# Editing a minibinder against a Dyella universal stress protein

Target, a universal stress protein from Dyella: MFKRILLPTDGSELSLRAVDIGIQLAKQLGAEVFAFHAMEPFETVPYFTEMMIFPEDAYEREVNERAQYYLEEIKQRADAAKVPWNGRHEYAHRPYEAIMNIAHEQKCDLIVMGSHGRKGIDKLLLGSQTNKLLLSTDIPVLVCQ

Starting binder: HKKKRVKFTLTAVKPVDDNELELVTTDVDVVVEVEDDDDDDEPTVIPVDVVLEDGTTVTVFLGQNTAAGEGTDPDGNPVNAIVNDYTLEDVN

Predicted starting complex, target first:
């Protein structure tokens, strides 16, 4: 029986379908959910460096507001299902690594993720982050179509 | 060709209605053949097909220390899968 389920999201429709399944599973098992969003770190290319006003604070505000919006969508679904919820967002260059680390830190015993199935030849292909996670973690992973 | 023995417990997650999931558990113990043309220091995810007694087909993506699965029931409905007690070992 699972006790705490990690729900990564990138805001996509596929990730939200995985979230819905994860919350329904948590409700049925009496588990909690932990929502997570990995934010892309800021990158800049200097041009006229002496005169250029660096937009990093605007980028950071936008990315943090969007992350909060994504986590709020999960919160609303968890609240509607009466499933205990927590959430975090953080910058990560490698989302799969951040997912693995937060799952261990928060003592999650299941990770529920969406898949990228459209590039399959005869079978569904996993997205790159899911693929890397399966090669790196020992936590069970539920992949949603 | 290398052969690997893979064992795991597969829990199929099947929708029953809008608010209920059916969890059906099956033990899997199979031998799979792995191609030798890959570099041994670069691990890959290996897909394996499993057919359950009710005709549900599941593709299990075998990782290093865990696995994941997804499939389709005979009516065409999506089935998700959880893999527990996963072991992967060389046969030779």
């Amino acid at each position: 029986m699972f006790k705490r389920i990690l729900l990564p999201t990138d805001g996509s429709e596929l990730s939200l379908r995985a979230v819905d399944i994860g919350i329904q599973l948590a409700k049925q098992l009496g588990a909690e959910v932990f929502a997570f969003h990995a934010m892309e770190p800021f990158e800049t290319v200097p041009y006229f460096t002496e005169m250029m006003i660096f937009p990093e604070d605007a980028y950071e505000r936008e990315v943090n507001e969007r992350a909060q919006y994504y986590l709020e969508e999960i919160k609303q679904r968890a609240d509607a299902a009466k499933v205990p919820w927590n959430g975090r967002h953080e910058y990560a260059h490698r989302p799969y690594e951040a997912i693995m680390n937060i799952a261990h830190e928060q003592k999650c015993d299941l990770i529920v993720m969406g898949s990228h199935g459209r590039k399959g030849i005869d079978k569904l292909l996993l997205g790159s982050q899911t693929n890397k996670l399966l090669l790196s973690t020992d936590i069970p992973v539920l992949v949603c179509q | 060709h290398k052969k690997k023995r893979v064992k795991f417990t597969l829990t199929a997650v099947k929708p029953v209605d809008d608010n209920e999931l059916e969890l059906v558990t099956t033990d899997v113990d199979v031998v799979v053949e792995v191609e030798d043309d890959d570099d041994d220091d670069e691990p890959t995810v290996i897909p394996v097909d499993v057919v359950l007694e009710d005709g549900t087909t599941v593709t299990v993506f075998l990782g290093q220390n865990t696995a994941a699965g997804e499939g389709t029931d005979p009516d065409g409905n999506p089935v998700n899968a959880i893999v527990n007690d996963y072991t992967l070992e060389d046969v030779n």

Every structure here is computed rather than measured, and every effect on binding is a prediction drawn from how a model judges the interface.

## Variant 1: T66->M, A67->V and I82->Y

Which way do these three edits to the starting binder, our first parent, shift affinity?

Prediction: Downward; affinity likely drops sharply.

In a binder loop, T66 sits against target L134, T137 and D138 and hydrogen-bonds to the backbone of target I139. Methionine has no hydroxyl and loses that bond, settling against target T137, I139 and P140. Binder V67 makes little contact, while Y82 keeps the partners isoleucine had. The lost bond is a plausible cause, though no edit is isolated.

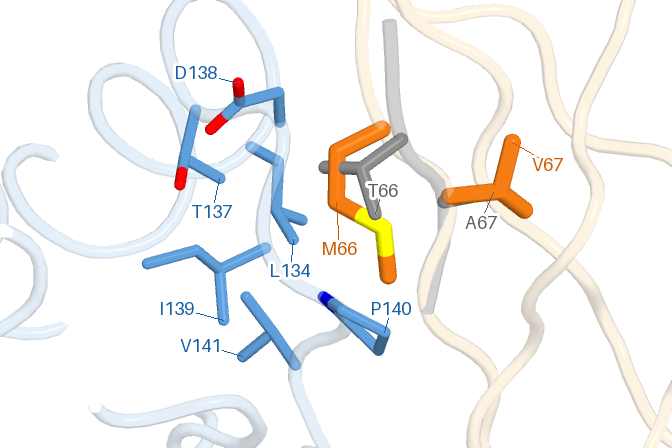
T66->M and A67->V, with old side chains gray and new ones orange, beside target L134, T137, D138, I139 and P140 in blue. Dashes in these pictures mark polar contacts in a single prediction; a bond that most other predictions lack is treated as absent in the text.

## Variant 2: L21->N and G71->N

What's the binding verdict on two new asparagines?

Prediction: Unfavorable, with much weaker binding.

The binder's L21, on strand 2, rests on target helix residues Q24 and L25. Asparagine gives up that packing, although it adds a hydrogen bond to target Q28. On strand 5, binder N71 loses the backbone hydrogen bond glycine made to target Q145. One new polar contact apparently cannot cover these losses.

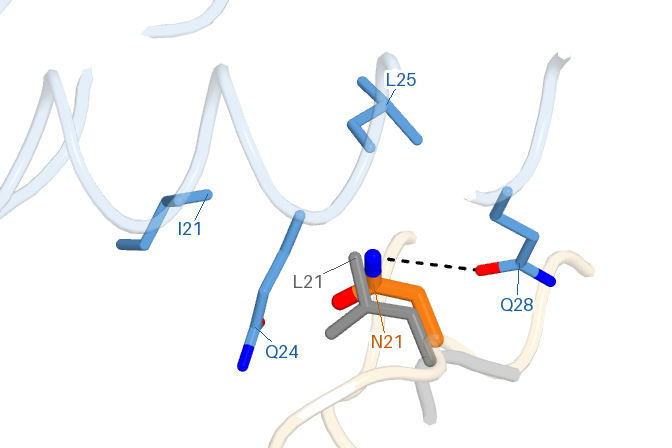
L21->N beside target I21, Q24, L25 and Q28.

## Variant 3: L21->S and G63->I

How does this pair change binding?

Prediction: It erodes binding severely.

Serine removes most of the hydrophobic side chain that meets target Q24 and L25. Isoleucine adds bulk to a binder loop where glycine only grazes target L134 and L135. The model cannot place this variant reliably, so there are no new contacts to interpret.

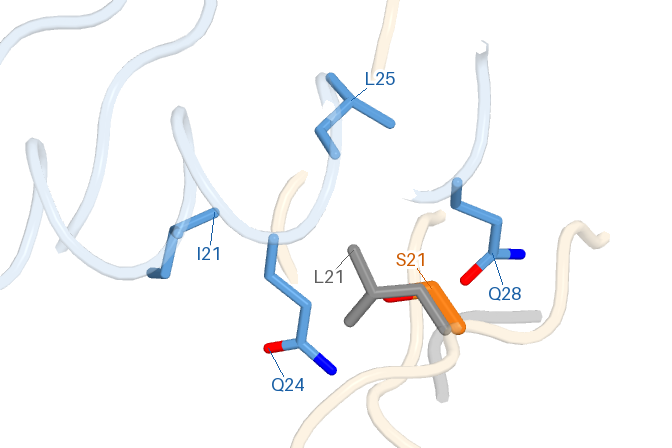
L21->S, laid onto the parent's pose, near target I21, Q24, L25 and Q28.

## Variant 4: V45->M and F61->V

Where does affinity go with one side chain lengthened and another shortened?

Prediction: Downward; affinity likely falls.

Binder M45 keeps valine's contacts with target L134 and L135 but drops N131. Shrinking binder F61 removes its hold on target L124 and L126, probably because valine lacks the ring's reach. Binder Q64 and T66 also lose their hydrogen bonds to the target backbone.

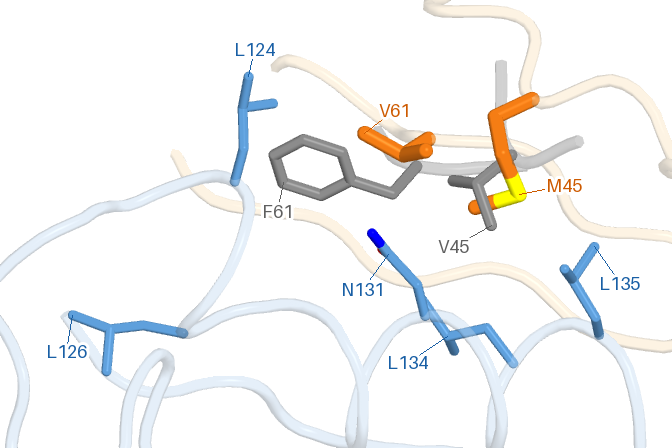
V45->M and F61->V with target L124, L126, N131, L134 and L135.

## Variant 5: N19->Q and P43->D

What's the verdict on these two loop edits?

Prediction: Unfavorable, with weaker binding.

Before and after, binder position 19 only brushes target Q24, and position 43 only brushes target L135. The contacts do not explain the drop.

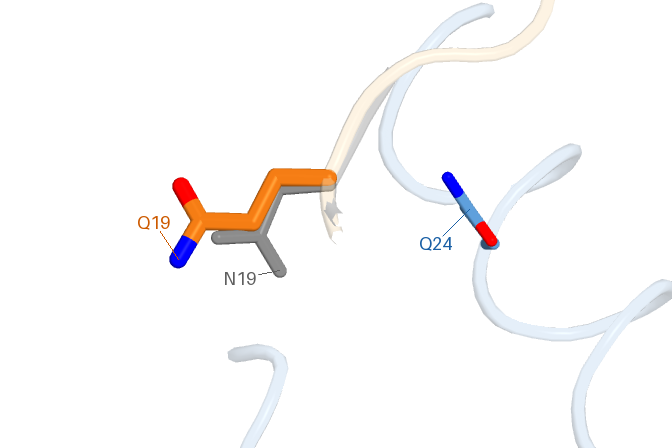
N19->Q next to target Q24.

## Variant 6: T44->K and E70->I

What do a new lysine and isoleucine do to binding?

Prediction: They boost it.

On binder strand 5, E70 lies against target L124 and Q145. Isoleucine keeps Q145 and trades L124 for target V143, a nonpolar strand residue that plausibly suits it better than it suits a charged glutamate. Binder position 44 remains peripheral, but both edits make the binder less negative, and neither can take sole credit. This variant becomes the parent.

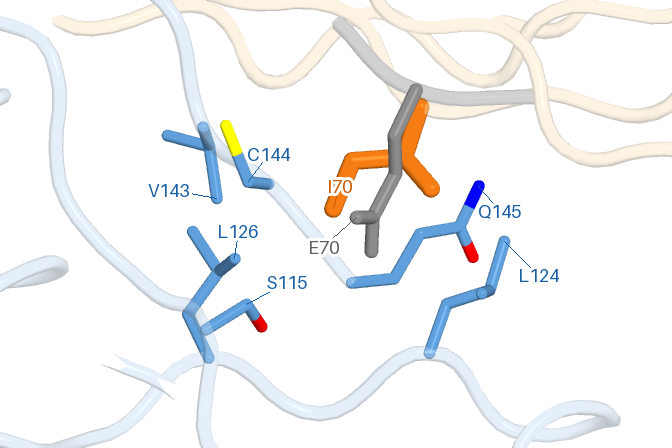
E70->I among target L124, L126, V143 and Q145.

## Variant 7: G71->M and N80->F

In which direction do these larger side chains move affinity?

Prediction: Downward, and likely by a lot.

Binder F80 keeps asparagine's contacts with target L142 and C144 and also reaches target I21. However, binder M71 finds no stable partner, and its strand neighbors A68 and I70 lose target V141 and V143, respectively. The added bulk may unseat strand 5.

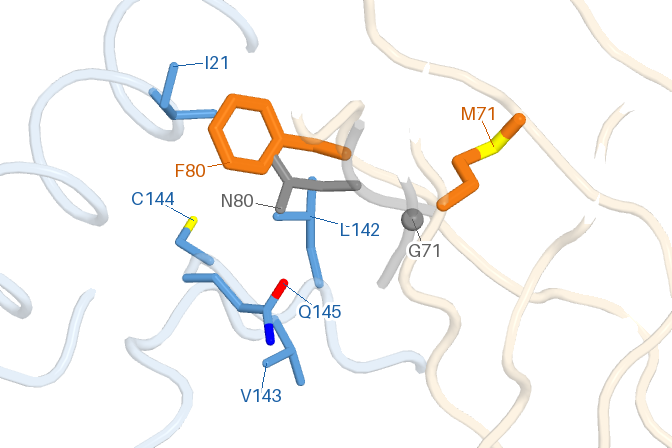
N80->F and G71->M with target I21, L142, V143, C144 and Q145.

## Variant 8: L23->I and A68->L

How does binding fare with these hydrophobic swaps?

Prediction: Unfavorably; it is much weaker.

Binder A68 faces target V141 and V143, and leucine adds target L134. Meanwhile, binder Q64 and T66 lose their hydrogen bonds to the target backbone, suggesting that leucine displaces the neighboring loop. Binder I23 also loses most of the contact L23 had with target L25.

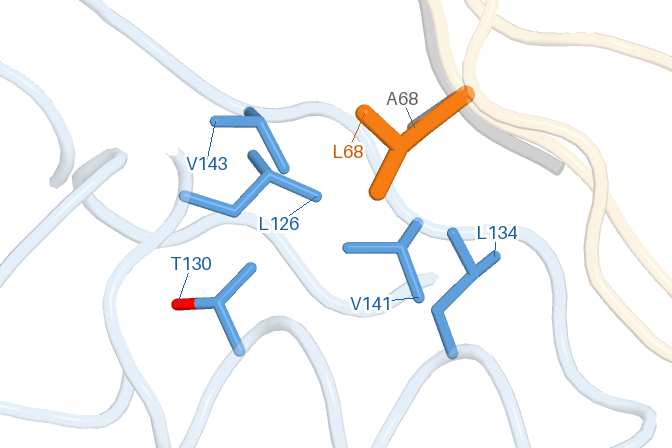
A68->L amid target L126, T130, L134, V141 and V143.

## Variant 9: L21->T and P78->Y

How does this pair affect binding?

Prediction: It erodes binding badly.

Binder T21 retains the backbone hydrogen bond to target Q28 but loses leucine's packing against target Q24 and L25. Binder Y78 gains contact with target Q145. All three polar replacements of L21 accompany large predicted losses, which points to a need for its hydrophobic bulk, though each comes with another edit.

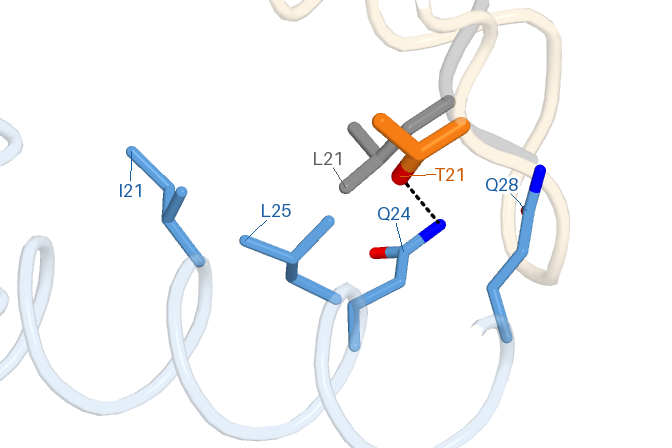
L21->T facing target I21, Q24, L25 and Q28.

## Variant 10: E20->T, V45->Y and T66->M

Which way does this trio push affinity?

Prediction: Downward; a steep drop is likely.

Binder Y45 adds hydrogen bonds to target N131, while position 20 stays at the margin. Binder M66 again loses the bond to target I139, and binder Q64 loses its backbone bond to target L134. Those loop bonds seem to matter more than tyrosine's new ones.

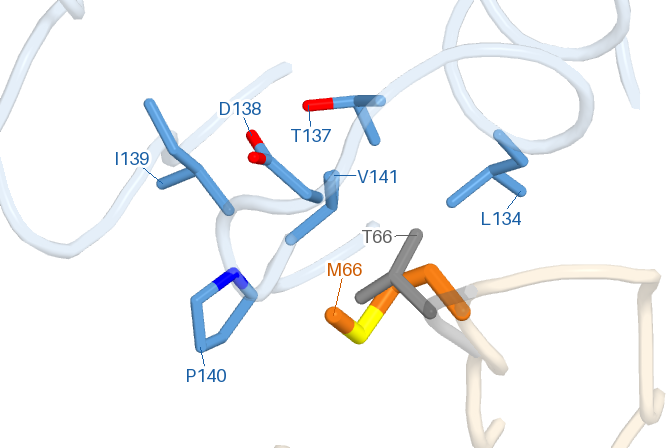
T66->M against target L134, T137, D138, I139 and P140.

## Variant 11: P15->E, Q64->N and N80->A

What's the binding verdict on these three edits?

Prediction: Favorable, with stronger binding.

On binder strand 1, E15 reaches target I21, where proline had no lasting contact. Binder N64 keeps the backbone bond to target L134 and adds a hydrogen bond to the backbone of target L135. Binder A80 lets go of target C144 but stays on L142. Any of the three could contribute, and all pass into the new parent.

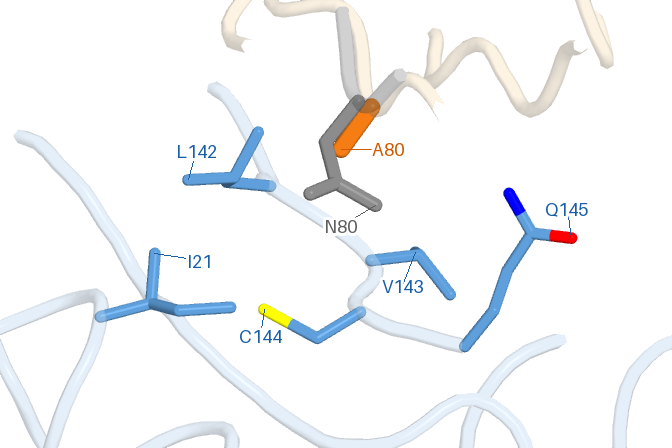
N80->A near target I21, L142 and C144.

## Variant 12: L23->F, A67->L and I82->T

How do these strand edits alter binding?

Prediction: They weaken it greatly.

In the parent, I82 nestles against the hydrophobic target residues F2, L110 and L142, and L23 touches target L25. Threonine may be too small and polar for that patch, or the larger residues at binder positions 23 and 67 may fit poorly. With no dependable model of the complex, these remain guesses.

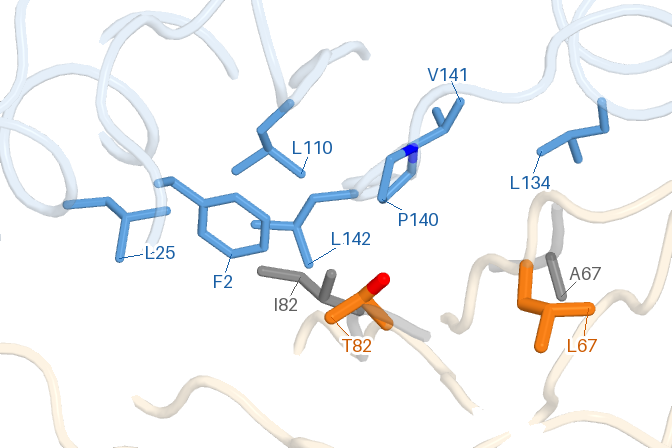
I82->T and A67->L with target F2, L110, L134, V141 and L142.

## Variant 13: N19->Q and N64->D

Where does replacing these two asparagines send affinity?

Prediction: In neither direction; affinity is likely about the same.

Binder Q19 preserves a backbone hydrogen bond to target Q24. Binder D64 loses its contacts with target L135 but keeps the backbone bond to target L134. The L135 contacts therefore look dispensable at this position. The parent stays as it is.

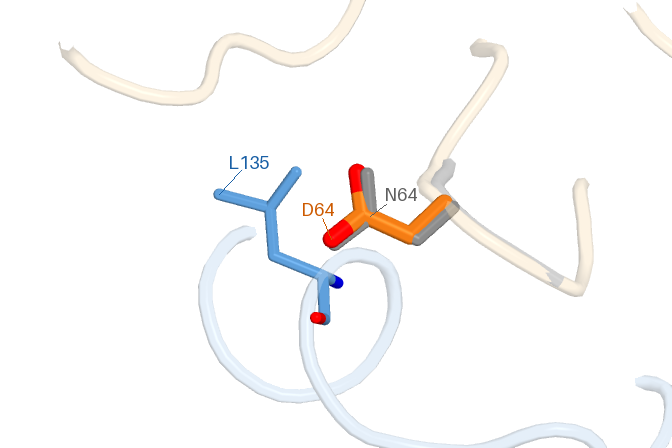
N64->D beside target L135.

## Variant 14: E15->V and I70->H

What's the call on this valine and histidine?

Prediction: Unfavorable, with weaker binding.

Binder V15 no longer reaches target I21. Binder H70 gains a hydrogen bond to target Q145 but loses target V143, and binder V13 slips off target L142. As in variant 6, the result fits a preference for nonpolar packing at position 70, without proving it.

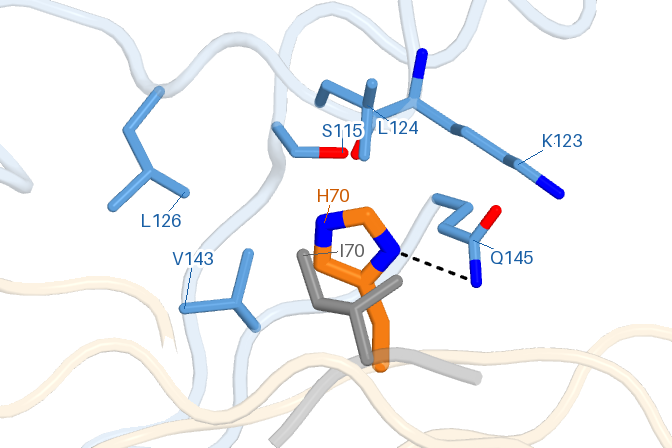
I70->H among target L124, L126, V143 and Q145.

## Variant 15: A68->L and G69->A

What happens to binding when these two neighbors grow?

Prediction: It erodes.

Binder L68 adds target L126 and V143 to alanine's partners, L134 and V141, while position 69 hardly engages. Yet binder N64 loses its backbone bond to target L134, and binder T66 loses contact with that same residue. Echoing variant 8, leucine appears to gain contacts at the loop's expense.

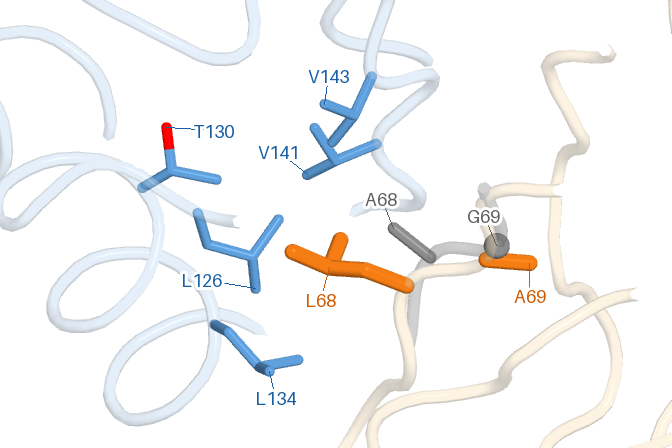
A68->L and G69->A with target L126, L134, V141 and V143.

## Variant 16: A68->V and A80->F

Which way does affinity move when both alanines are replaced?

Prediction: Downward; it likely falls a long way.

Binder V68 picks up target L126 and V143, and binder F80 picks up target I21 and C144. However, the backbone hydrogen bonds from binder G71 and V79 to target Q145 both disappear. The larger side chains may hold the binder away from the end of the target chain.

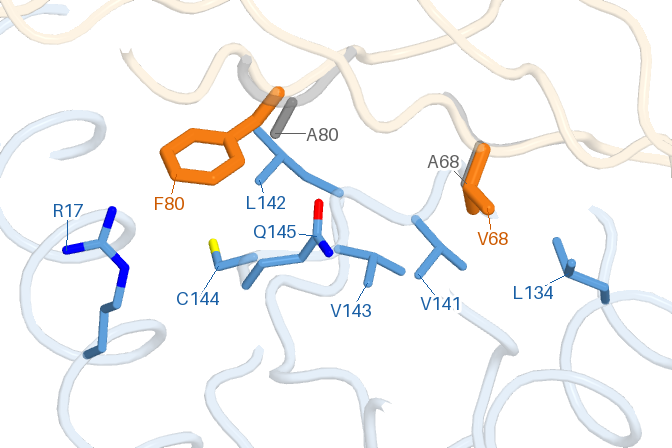
A68->V and A80->F near target L134 and V141 through Q145.

## Variant 17: N64->E and N65->H

What's the verdict on these adjacent loop edits?

Prediction: Indifferent, with no real change in binding.

Binder E64 loses the hydrogen bond to target L135 but still touches it and keeps the backbone bond to target L134. Binder H65 rests on target D138, as asparagine did. Both positions seem tolerant of these polar swaps, and neither edit is kept.

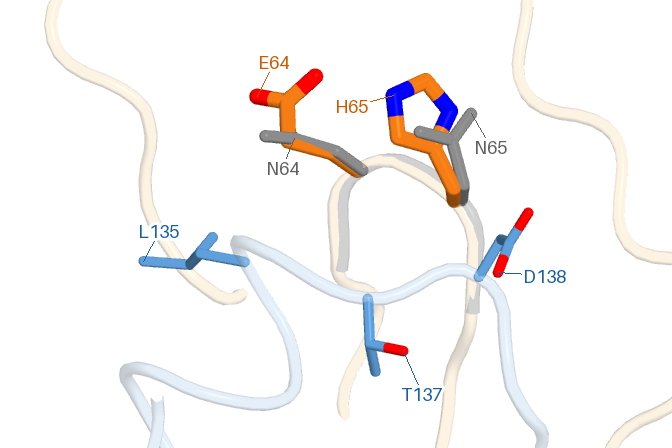
N64->E and N65->H beside target L135, T137 and D138.

## Variant 18: V79->Q and N84->V

How do these edits on binder strand 6 change binding?

Prediction: They weaken it.

Binder V84 makes firmer contact with target P140 than asparagine did, but binder Q79 loses the backbone hydrogen bond to target Q145. Valine favors strand geometry, so replacing it at position 79 may shift the backbone that makes this bond.

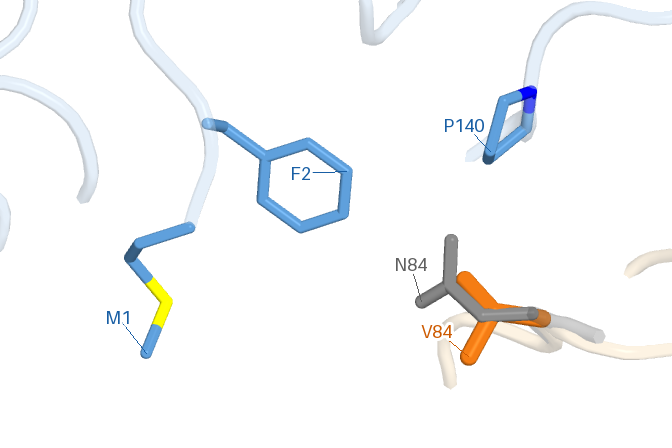
N84->V near target M1, F2 and P140.

## The best design: P15->E, T44->K, Q64->N, E70->I and N80->A

Variant 11, which inherits the edits of variant 6, is the best overall. Its interface is modelled with confidence, and it is predicted to bind far better than the starting binder.

Final sequence: HKKKRVKFTLTAVKEVDDNELELVTTDVDVVVEVEDDDDDDEPKVIPVDVVLEDGTTVTVFLGNNTAAGIGTDPDGNPVAAIVNDYTLEDVN

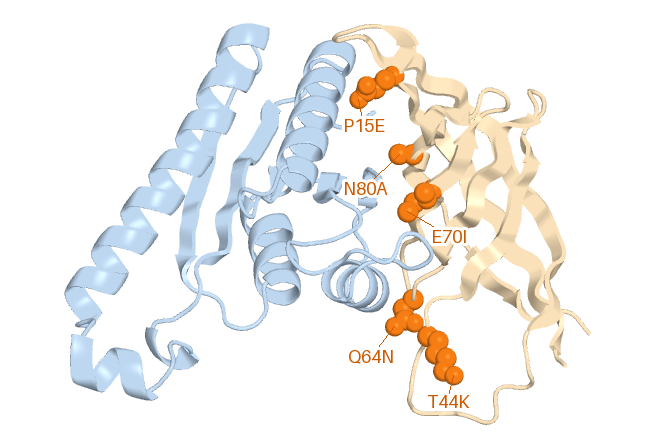
The whole final complex, with the target pale blue, the binder pale orange and side chains that differ from the start as orange spheres.

## What this target wants from a binder

The predictions favor hydrophobic side chains on the target's nonpolar patches. Binder L21 and L23 cover target L25, while binder I82 meets target F2, L110 and L142. Binder V45 sits on target L134 and L135, binder F61 reaches target L126, and binder I70 rests on target V143. Since the edits always come in groups, each position's preference is an inference.

They also favor hydrogen bonds involving the backbone: binder position 64 to target L134, binder T66 to target I139, and binder G71 and V79 to target Q145. That argues for keeping threonine at 66, glycine at 71 and valine at 79, with alanine at 68 and 80 to allow a close approach. Binder positions 64 and 65 accept the polar alternatives tried.

The changes to avoid are polar replacements for binder L21, methionine at 66, and extra bulk at 68, 71 or 80. On this target, an added contact tends to come with weaker predicted binding when it costs a backbone bond or established hydrophobic packing.